# Swapping side chains on a nanobody against the arginine repressor

The target is the arginine repressor from the Enterobacter cloacae complex, possibly just one domain of it. The site has a helical face, which includes Y37, R39, A40, R43, I44 and Y47, and a nearby strand running from L88 to K92.

Target sequence: MNPQLRPAPDAARTVSEMVVSVEHNSEFILIHTVAGYGRAVARILDYHQLPEILGVVAGSSIVWVAPRVVKRTALVHKQINYFTQNALIFTKNRLH

Starting nanobody: QVQLVESGGGSAQPGGSLRLSCAVSGSGIDIFLMGWFRQAPGKQRELVARIDTDFGTINYADSVKGRFTISRDNGWNTVYLQSNSLKPEDSAVYYCNVLVFLRDVRLLAEYWGQGTQVTVSS

Modelled complex:
Amino acid sequence: MNPQLRPAPDAARTVSEMVVSVEHNSEFILIHTVAGYGRAVARILDYHQLPEILGVVAGSSIVWVAPRVVKRTALVHKQINYFTQNALIFTKNRLH
Amino acid sequence: QVQLVESGGGSAQPGGSLRLSCAVSGSGIDIFLMGWFRQAPGKQRELVARIDTDFGTINYADSVKGRFTISRDNGWNTVYLQSNSLKPEDSAVYYCNVLVFLRDVRLLAEYWGQGTQVTVSS
């Protein structure tokens, strides 16, 4: 235990802090992430099992999202933006 | 609960080497990123090196490229920073940093180590 670090209150940041942009071309959505965060963003997105998403594929700094229905791509884009702005990342200092 | 155990800091002469270690433990977690940040007095905390757990993609700060090497032991959930050709400018508190998914609560969580001092004589 490092006594110079006090227990920090749980700090909540949103997933949007790891996201550079969310774009679409009316056929699929691309999430550009801060370097190295692609799979983390993809995991939390995939885990929530959004019904309008057919699937996701992640690279190191990008997430490709297939909408279940292509005509609804813009809706899925809005749903993804809302999700990333509200999904939380906890930040904790380790002091036990 | 997630625990980070840092080791390997200390003093070095210019041109010397140190090897930092950070062991990550916890149940019900998936680790996505592991790495090191550092903070010198009066400066902001800065990325030193980070490694992605699946693709092995590594990012280094320009100031340490060619001198520092990040690596990971996948079987032990430990990240290492081999710091060679040390300079006085490398003196800082070095912090282990990990990003994990906590399966039980379905959240991403970022954990910081308590920090270990690296001091390179001027």
């Amino acid at each position: 235990m490092n006594p110079q670090l006090r227990p920090a209150p749980d700090a909540a940041r949103t997933v949007s802090e790891m996201v550079v942009s969310v774009e679409h071309n009316s056929e699929f959505i691309l999430i550009h992430t801060v370097a190295g965060y692609g799979r983390a963003v993809a995991r939390i997105l995939d885990y929530h099992q959004l019904p309008e998403i057919l699937g996701v594929v992640a690279g190191s700094s990008i997430v490709w999202v297939a909408p279940r229905v292509v005509k609804r791509t813009a809706l899925v884009h809005k749903q993804i933006n809302y999700f990333t702005q509200n999904a939380l990342i906890f930040t904790k200092n380790r002091l036990h | 609960q997630v625990q980070l155990v840092e080791s390997g800091g200390g003093s070095a002469q210019p041109g010397g080497s140190l090897r930092l270690s950070c062991a990550v433990s916890g149940s019900g977690i998936d680790i996505f990123l592991m790495g090191w940040f550092r903070q010198a007095p009066g400066k902001q905390r800065e990325l030193v090196a980070r490694i992605d757990t699946d693709f092995g993609t590594i990012n280094y700060a320009d100031s340490v490229k060619g001198r520092f090497t990040i690596s990971r032991d996948n079987g032990w959930n430990t990240v290492y920073l081999q710091s060679n050709s040390l300079k006085p400018e490398d003196s800082a508190v070095y912090y282990c940093n990990v990003l994990v998914f906590l399966r039980d609560v379905r959240l991403l969580a970022e954990y910081w180590g308590q920090g270990t001092q690296v001091t390179v004589s001027s």

Numbering is sequential along each chain, with no antibody scheme. Nothing here is measured: every structure and every effect on binding is a model's prediction.

At the start, the nanobody's CDR1 and CDR2 meet the target's helical face, while CDR3 reaches both that face and the strand. Each round makes swaps in the working design, the best so far, and is compared with it.

1. L107P+Y111N renders the binder less potent at binding the target, in the prediction. Binder L107 rests on target F90 and binder Y111 on target K92, but the variant cannot be placed reliably. Both swaps flank the stretch of CDR3 that pairs with the target's strand, and proline may distort it. The starting design stays.

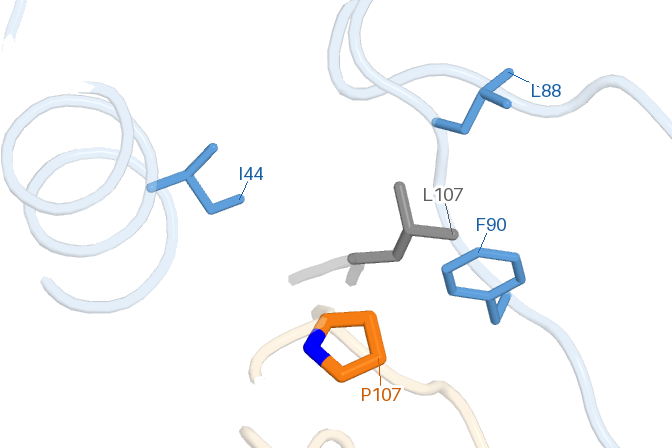
L107P near target I44, L88 and F90, with the old side chain in gray, the new one in orange and target residues in blue. Throughout, dashed lines are the polar contacts of just the one model drawn; the description keeps to bonds found in a majority of the models.

2. Following D54F+F101I, the modelled complex shows greatly impaired binding. Binder D54 forms a salt bridge with target R39, and binder F101 lies against target R43, I44 and Y47. The variant's pose is uncertain, but phenylalanine cannot replace the acid's charge, which is one plausible cost. Neither swap is kept.

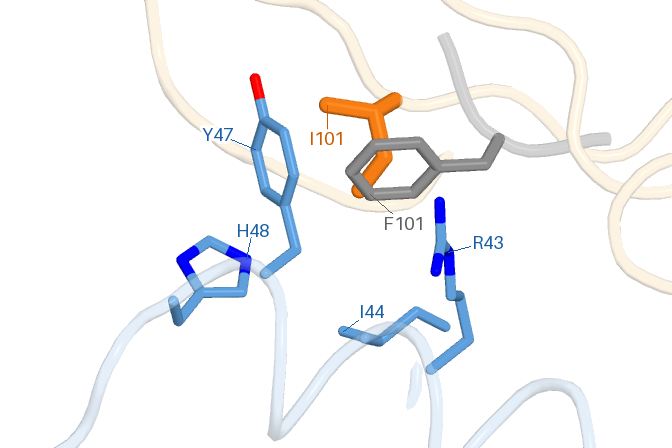
F101I near target R43, I44, Y47 and H48.

3. Next is F32N+Y111H, and predicted affinity worsens. The ring of binder F32 covers target R39, A40 and R43, while binder Y111 leans on target K92. No dependable pose emerges. A small polar asparagine probably covers that helical patch poorly, though the histidine could also be responsible. Both are dropped.

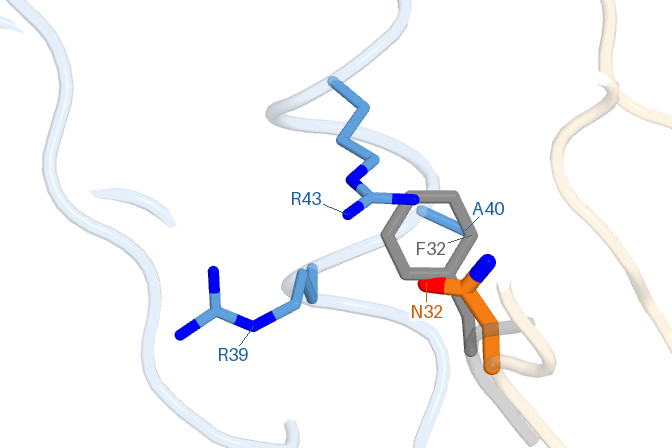
F32N beside target R39, A40 and R43.

4. F32I+F55R+F101Q makes the binder a weaker predicted partner. The swaps remove rings that touch the target's helical face, including binder F55, which lies against target R39, G59 and S60. The new arrangement is unresolved, so the loss cannot be assigned to any one ring. The working design is unchanged.

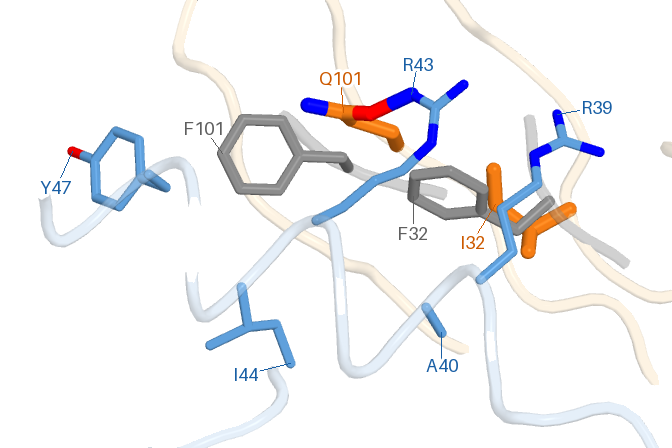
F32I and F101Q with target R39, A40, R43, I44 and Y47.

5. After L33H+L99W+A109V, computed binding is much poorer. Binder L33 and L99 both touch target Y37, with L33 also against target G36, and binder A109 only grazes target I89 and F90. The variant finds no convincing fit. Histidine may be too polar here, or tryptophan too large, and all three swaps are discarded.

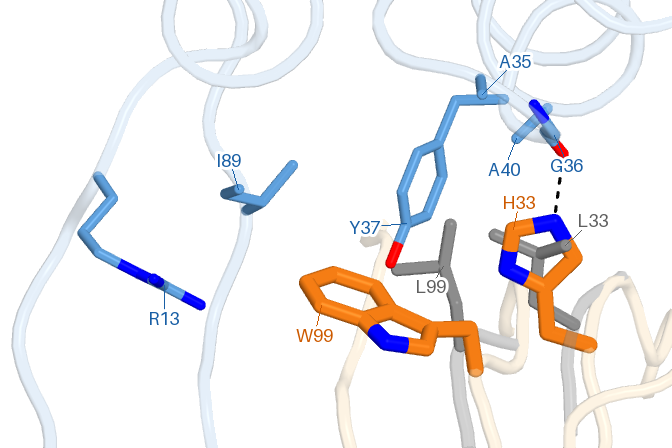
L99W and L33H among target R13, A35, G36, Y37, A40 and I89.

6. With D52T+D54Y, expected affinity falls sharply. Binder D52 only brushes target G36 and S60, whereas binder D54 pairs with target R39. The model cannot settle on a pose. Removing both acids plausibly leaves CDR2 a poor match for the target's arginine-bearing helix, and the aspartates stay.

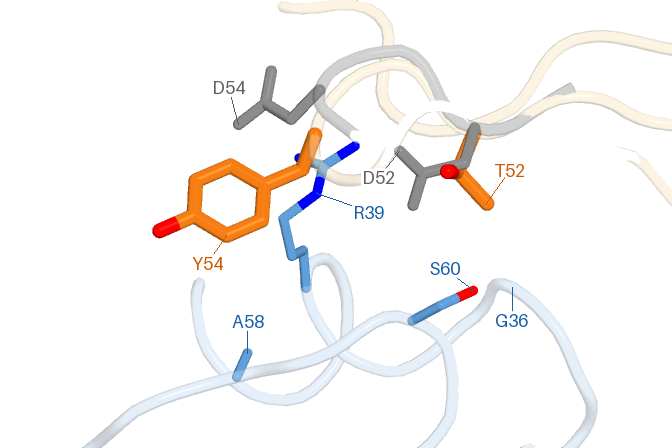
D52T and D54Y laid onto the earlier design's pose, near target G36, R39, A58 and S60.

7. N59I+A109L+E110R leaves the binder less potent in the model. Binder N59 and A109 hardly engage the target. Binder E110, by contrast, forms a salt bridge with target R13 and hydrogen bonds to target T91 and the backbone of F90 and K92. The variant's placement is doubtful, but putting a positive charge beside target R13 is the likeliest problem. Nothing carries forward.

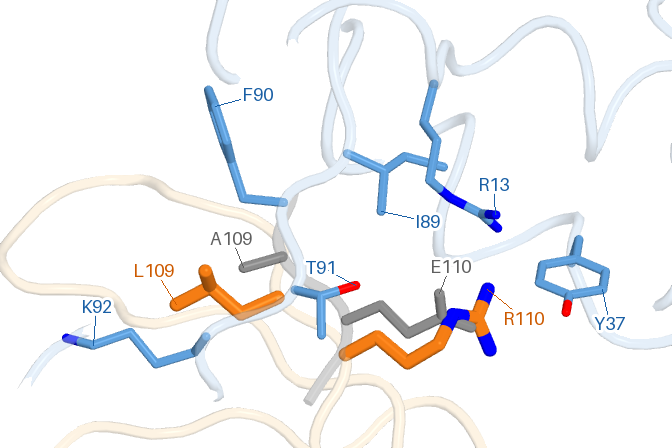
E110R and A109L near target R13, Y37, I89, F90, T91 and K92.

8. Following F101S+R106K, the complex shows improved predicted binding. Where binder F101 lay against target R43, I44 and Y47, serine hydrogen bonds to R43 and Y47 and still touches the tyrosine. Binder K106 stays against target Y47 without the arginine's hydrogen bond, and binder R45 and W112 gain contact with target L95. A small hydroxyl may suit these polar side chains better than the ring, or the larger isoleucine and glutamine tried earlier. Both swaps enter the working design.

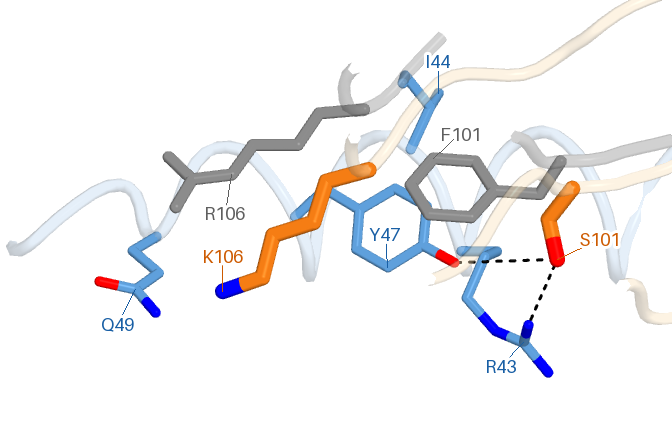
F101S and R106K with target R43, I44, Y47 and Q49.

9. Next comes D30K+L102V+E110G, and modelled affinity drops steeply. The swaps remove the acids that pair binder D30 with target R43 and binder E110 with target R13, while binder L102 only skims target Y47. No trustworthy pose results. Glycine may also loosen the backbone where it meets the target's strand. The round 8 design stands.

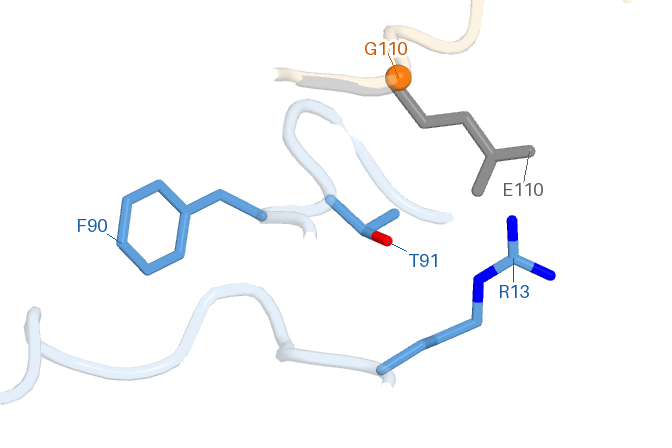
E110G laid onto the earlier design's pose, near target R13, F90 and T91.

10. R50K+L108N renders the binder far less potent, by prediction. Binder R50 now makes only glancing contact around target A35, but binder L108 nestles among target A40, I44 and I89 and bonds backbone to backbone with target F90. The variant's position is unclear. A polar amide would likely be costly to bury in that greasy hollow. Neither swap survives.

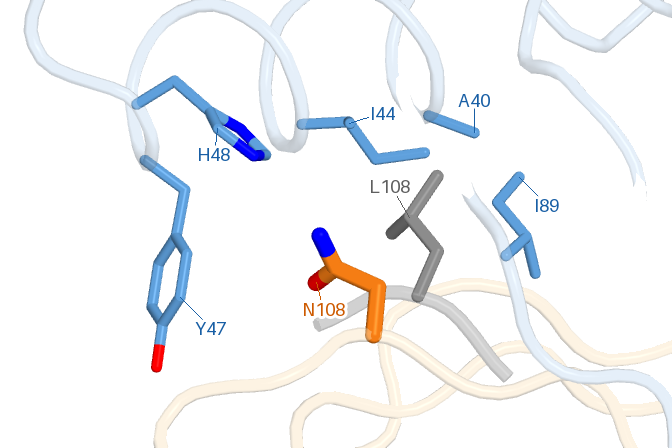
L108N among target A40, I44, Y47, H48 and I89.

11. After L33R+K106H, the computed complex binds much more weakly. Binder L33 sits against target G36 and Y37, and binder K106 along target Y47. There is no reliable pose to inspect. As with histidine in round 5, a polar residue at binder position 33 may be a poor substitute for leucine. Both swaps are set aside.

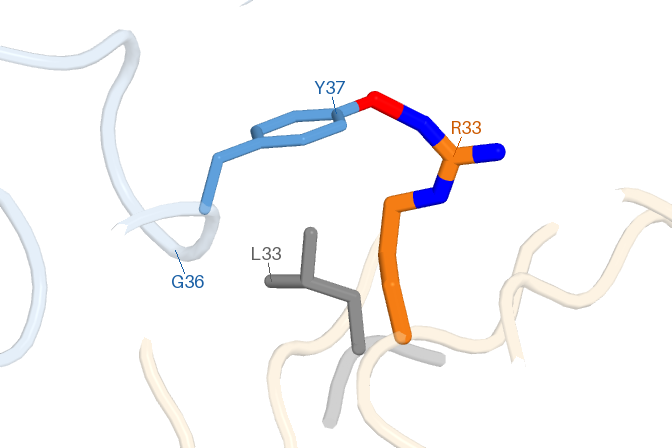
L33R beside target G36 and Y37.

12. With D30W+D54W+K106L, predicted affinity worsens greatly. Tryptophans replace the binder acids that pair with target R43 and R39, and leucine replaces the lysine on target Y47. The model places the variant only tentatively. Added hydrophobic bulk seems a poor trade for charge on this face, and the working design holds.

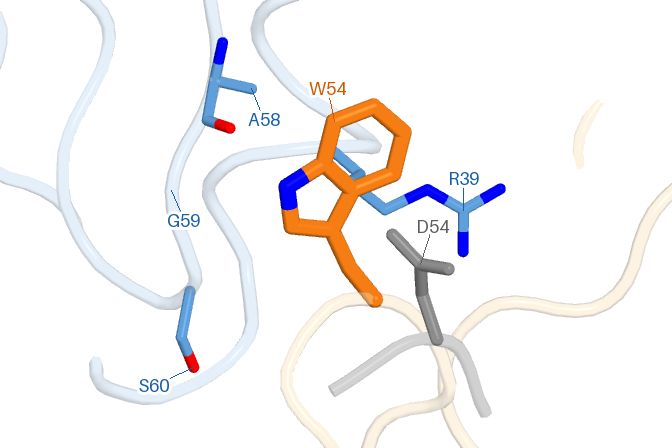
D54W laid onto the earlier design's pose, near target R39, A58, G59 and S60.

13. F55L+D104R makes the binder more potent in the model. Binder L55 touches only target S60, where the ring also reached R39 and G59. Binder position 104 has no lasting target contact before or after. Elsewhere, binder L108 trades target I89 for M18, and binder R45 and W112 let go of target L95. These contacts do not explain the gain, but both swaps are kept.

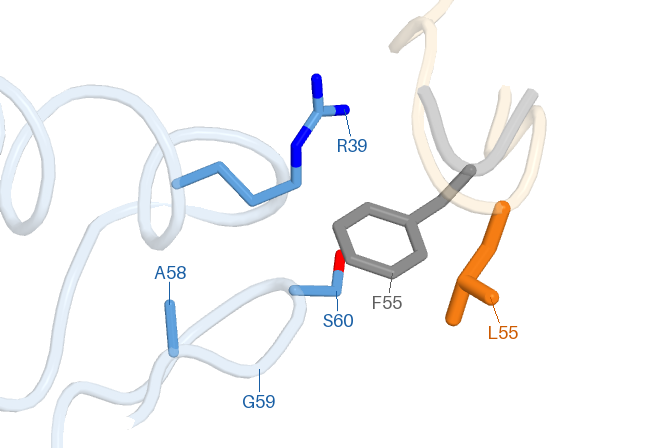
F55L near target R39, A58, G59 and S60.

14. Following D30F+L107M+Y111R, the complex shows severely impaired predicted binding. Binder D30 pairs with target R43, binder L107 now just grazes target I44 and Y47, and binder Y111 rests on target K92. The variant has no settled pose. Losing an acid and adding an arginine beside a target lysine could both worsen the charge match. The round 13 design remains.

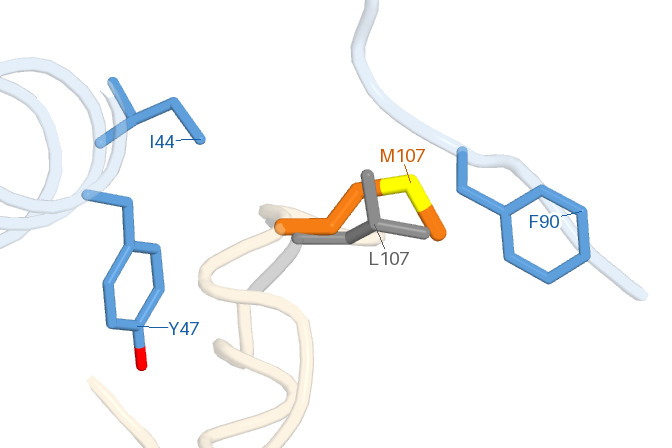
L107M laid onto the earlier design's pose, near target I44, Y47 and F90.

15. Next is L99F+R103P+L107Q, and expected affinity improves. Binder F99 keeps the leucine's contact with target Y37 and exchanges M18 for A40 and I89, perhaps filling space that tryptophan overfills. Binder P103 settles against target Y47, which the arginine only brushed. Binder Q107 lies on target F90 and hydrogen bonds to the backbone of target L88, which the proline and methionine side chains could not do. The pose shifts: binder L33 moves onto target R39 and A40, binder F37 meets target Y37, and binder D30 loses its salt bridge. All three swaps join the working design, with the credit undivided.

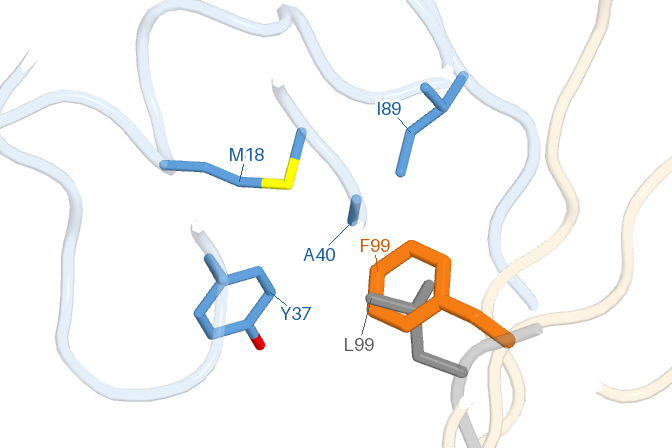
L99F among target M18, Y37, A40 and I89.

16. D54A+L108S+E110R renders the binder much less potent, as modelled. In the shifted pose, binder D54 pairs with target R39 and R43, and binder L108 contacts target A40, R43, I44, Y47 and I89. Binder E110 still pairs with target R13 and also hydrogen bonds to target Y37. The variant cannot be placed with confidence, plausibly because it gives up both charge pairing and nonpolar burial. It is discarded.

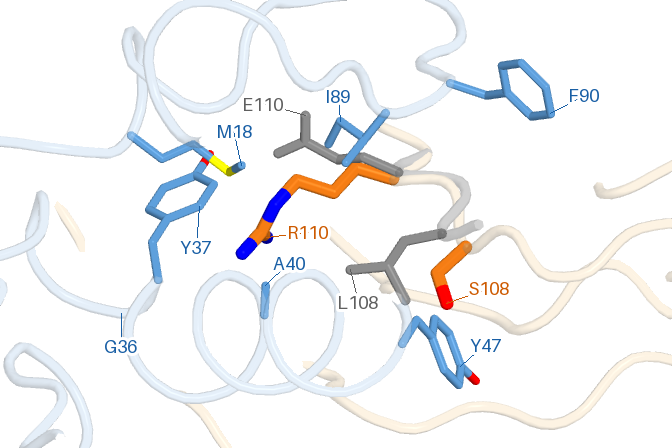
E110R and L108S laid onto the earlier design's pose, near target M18, G36, Y37, A40, Y47, I89 and F90.

17. After R50I+E110L, predicted binding is badly impaired. Binder R50 hydrogen bonds to the backbone of target G36, and binder E110 has polar partners in target R13, Y37 and T91. The new pose is uncertain, but neither hydrocarbon side chain could make those bonds. The round 15 design stays.

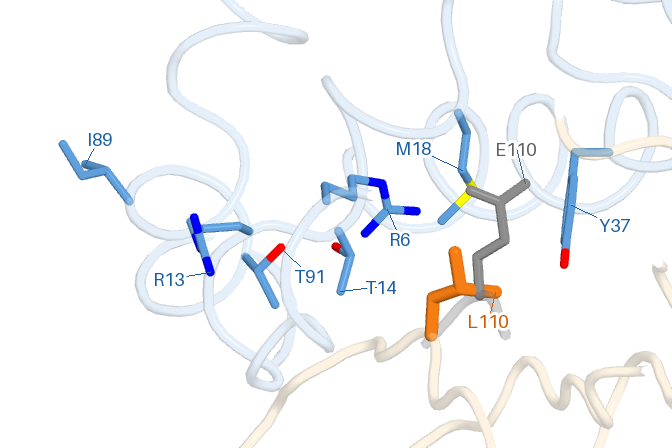
E110L near target R6, R13, T14, M18, Y37, I89 and T91.

18. With D54K+L108F, computed affinity falls a long way. Binder K54 merely touches target R43, without the aspartate's salt bridges. Binder F108 keeps the backbone bond to target F90, but lies against target I44, Y47 and H48, having left A40, R43 and I89. The pose shifts, with binder D52 pairing with target R43 and binder F32 leaving target A40. The ring may be too large for the hollow, though the charge reversal could matter as much. Both are dropped.

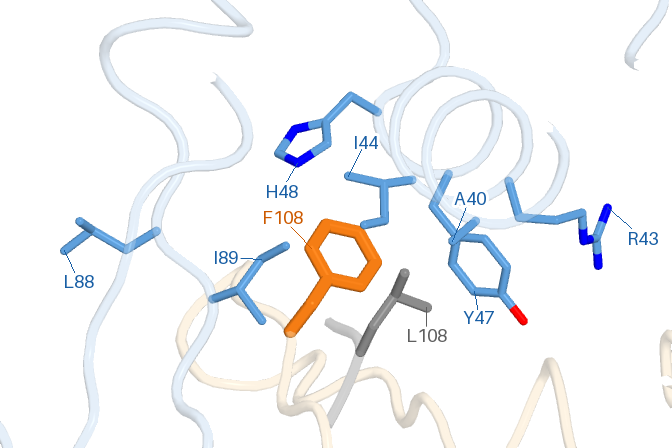
L108F among target A40, R43, I44, Y47, H48, L88 and I89.

19. L55K+L108I+Y111T makes the binder a stronger predicted partner. Binder I108 keeps the leucine's contacts, and binder T111 still touches target K92. Binder K55 has no steady partner, where leucine touched target R39. Binder N59 gains a hydrogen bond to target R39, while binder D54 loses its salt bridge with target R43. Isoleucine and threonine branch close to the backbone and favor extended strands, so they may steady the pairing with the target, although no variant isolates that effect. All three are kept.

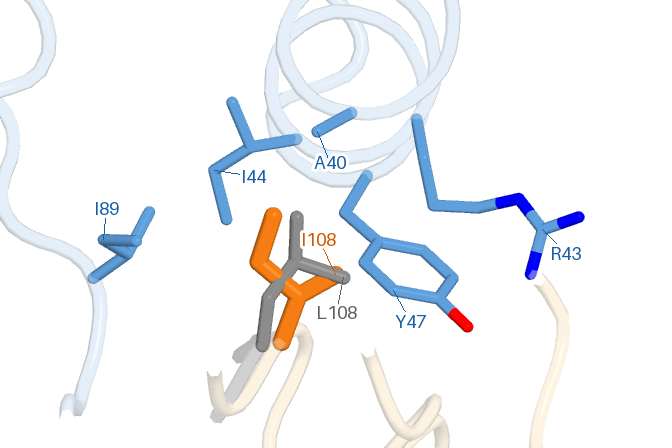
L108I among target A40, R43, I44, Y47 and I89.

The round 19 design is the best overall, with a confidently modelled interface and far better predicted binding than the start. It carries F55K+L99F+S101 in place of the original residues, along with R103P+D104R+R106K+L107Q+L108I+Y111T, the serine coming from F101S.

Final nanobody: QVQLVESGGGSAQPGGSLRLSCAVSGSGIDIFLMGWFRQAPGKQRELVARIDTDKGTINYADSVKGRFTISRDNGWNTVYLQSNSLKPEDSAVYYCNVFVSLPRVKQIAETWGQGTQVTVSS

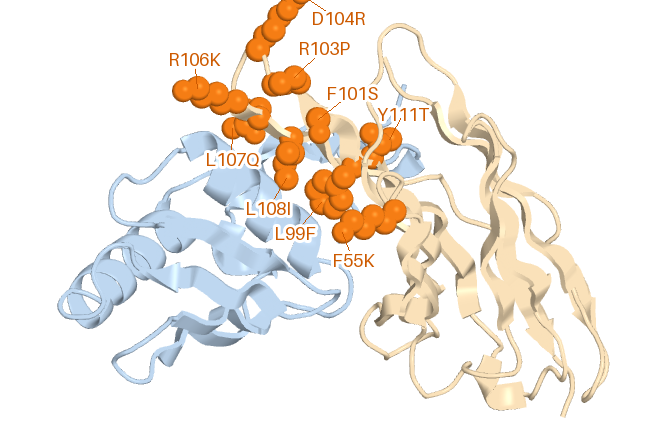
The whole final complex, with the target in pale blue, the binder in pale orange and side chains that differ from the start as orange spheres.

So what does this target want? Every round combines swaps, so preferences at single positions are inferences. The predictions favor a CDR3 that pairs with the target's strand, through backbone bonds from binder positions 108, 110 and 112 to target F90 and K92. Position 108 suits leucine or isoleucine, tucked among target A40, I44 and I89, while variants with polar residues or phenylalanine there fare much worse. Position 110 suits glutamate, facing target R13, Y37 and T91, and every variant replacing it loses ground. Glutamine at binder 107 and threonine at 111 fit alongside.

On the helical face, the predictions favor nonpolar cover from binder F32, L33 and F99 around target A40, with F99 also reaching target Y37. They favor a small hydrogen bonder at binder 101 for target R43, binder P103 and K106 against target Y47, and binder R50 for the backbone of target G36.

Acids near target R39 and R43 also look worth keeping. Binder D52 pairs with target R39 in the final design, and every variant replacing binder D30 or D54 does much worse, although neither holds a salt bridge at the end. Binder position 55 can do without its ring. The swaps to avoid, on these predictions, are those that remove the acids, put polar side chains at binder 33 or 108, or introduce tryptophan at binder 30, 54 or 99.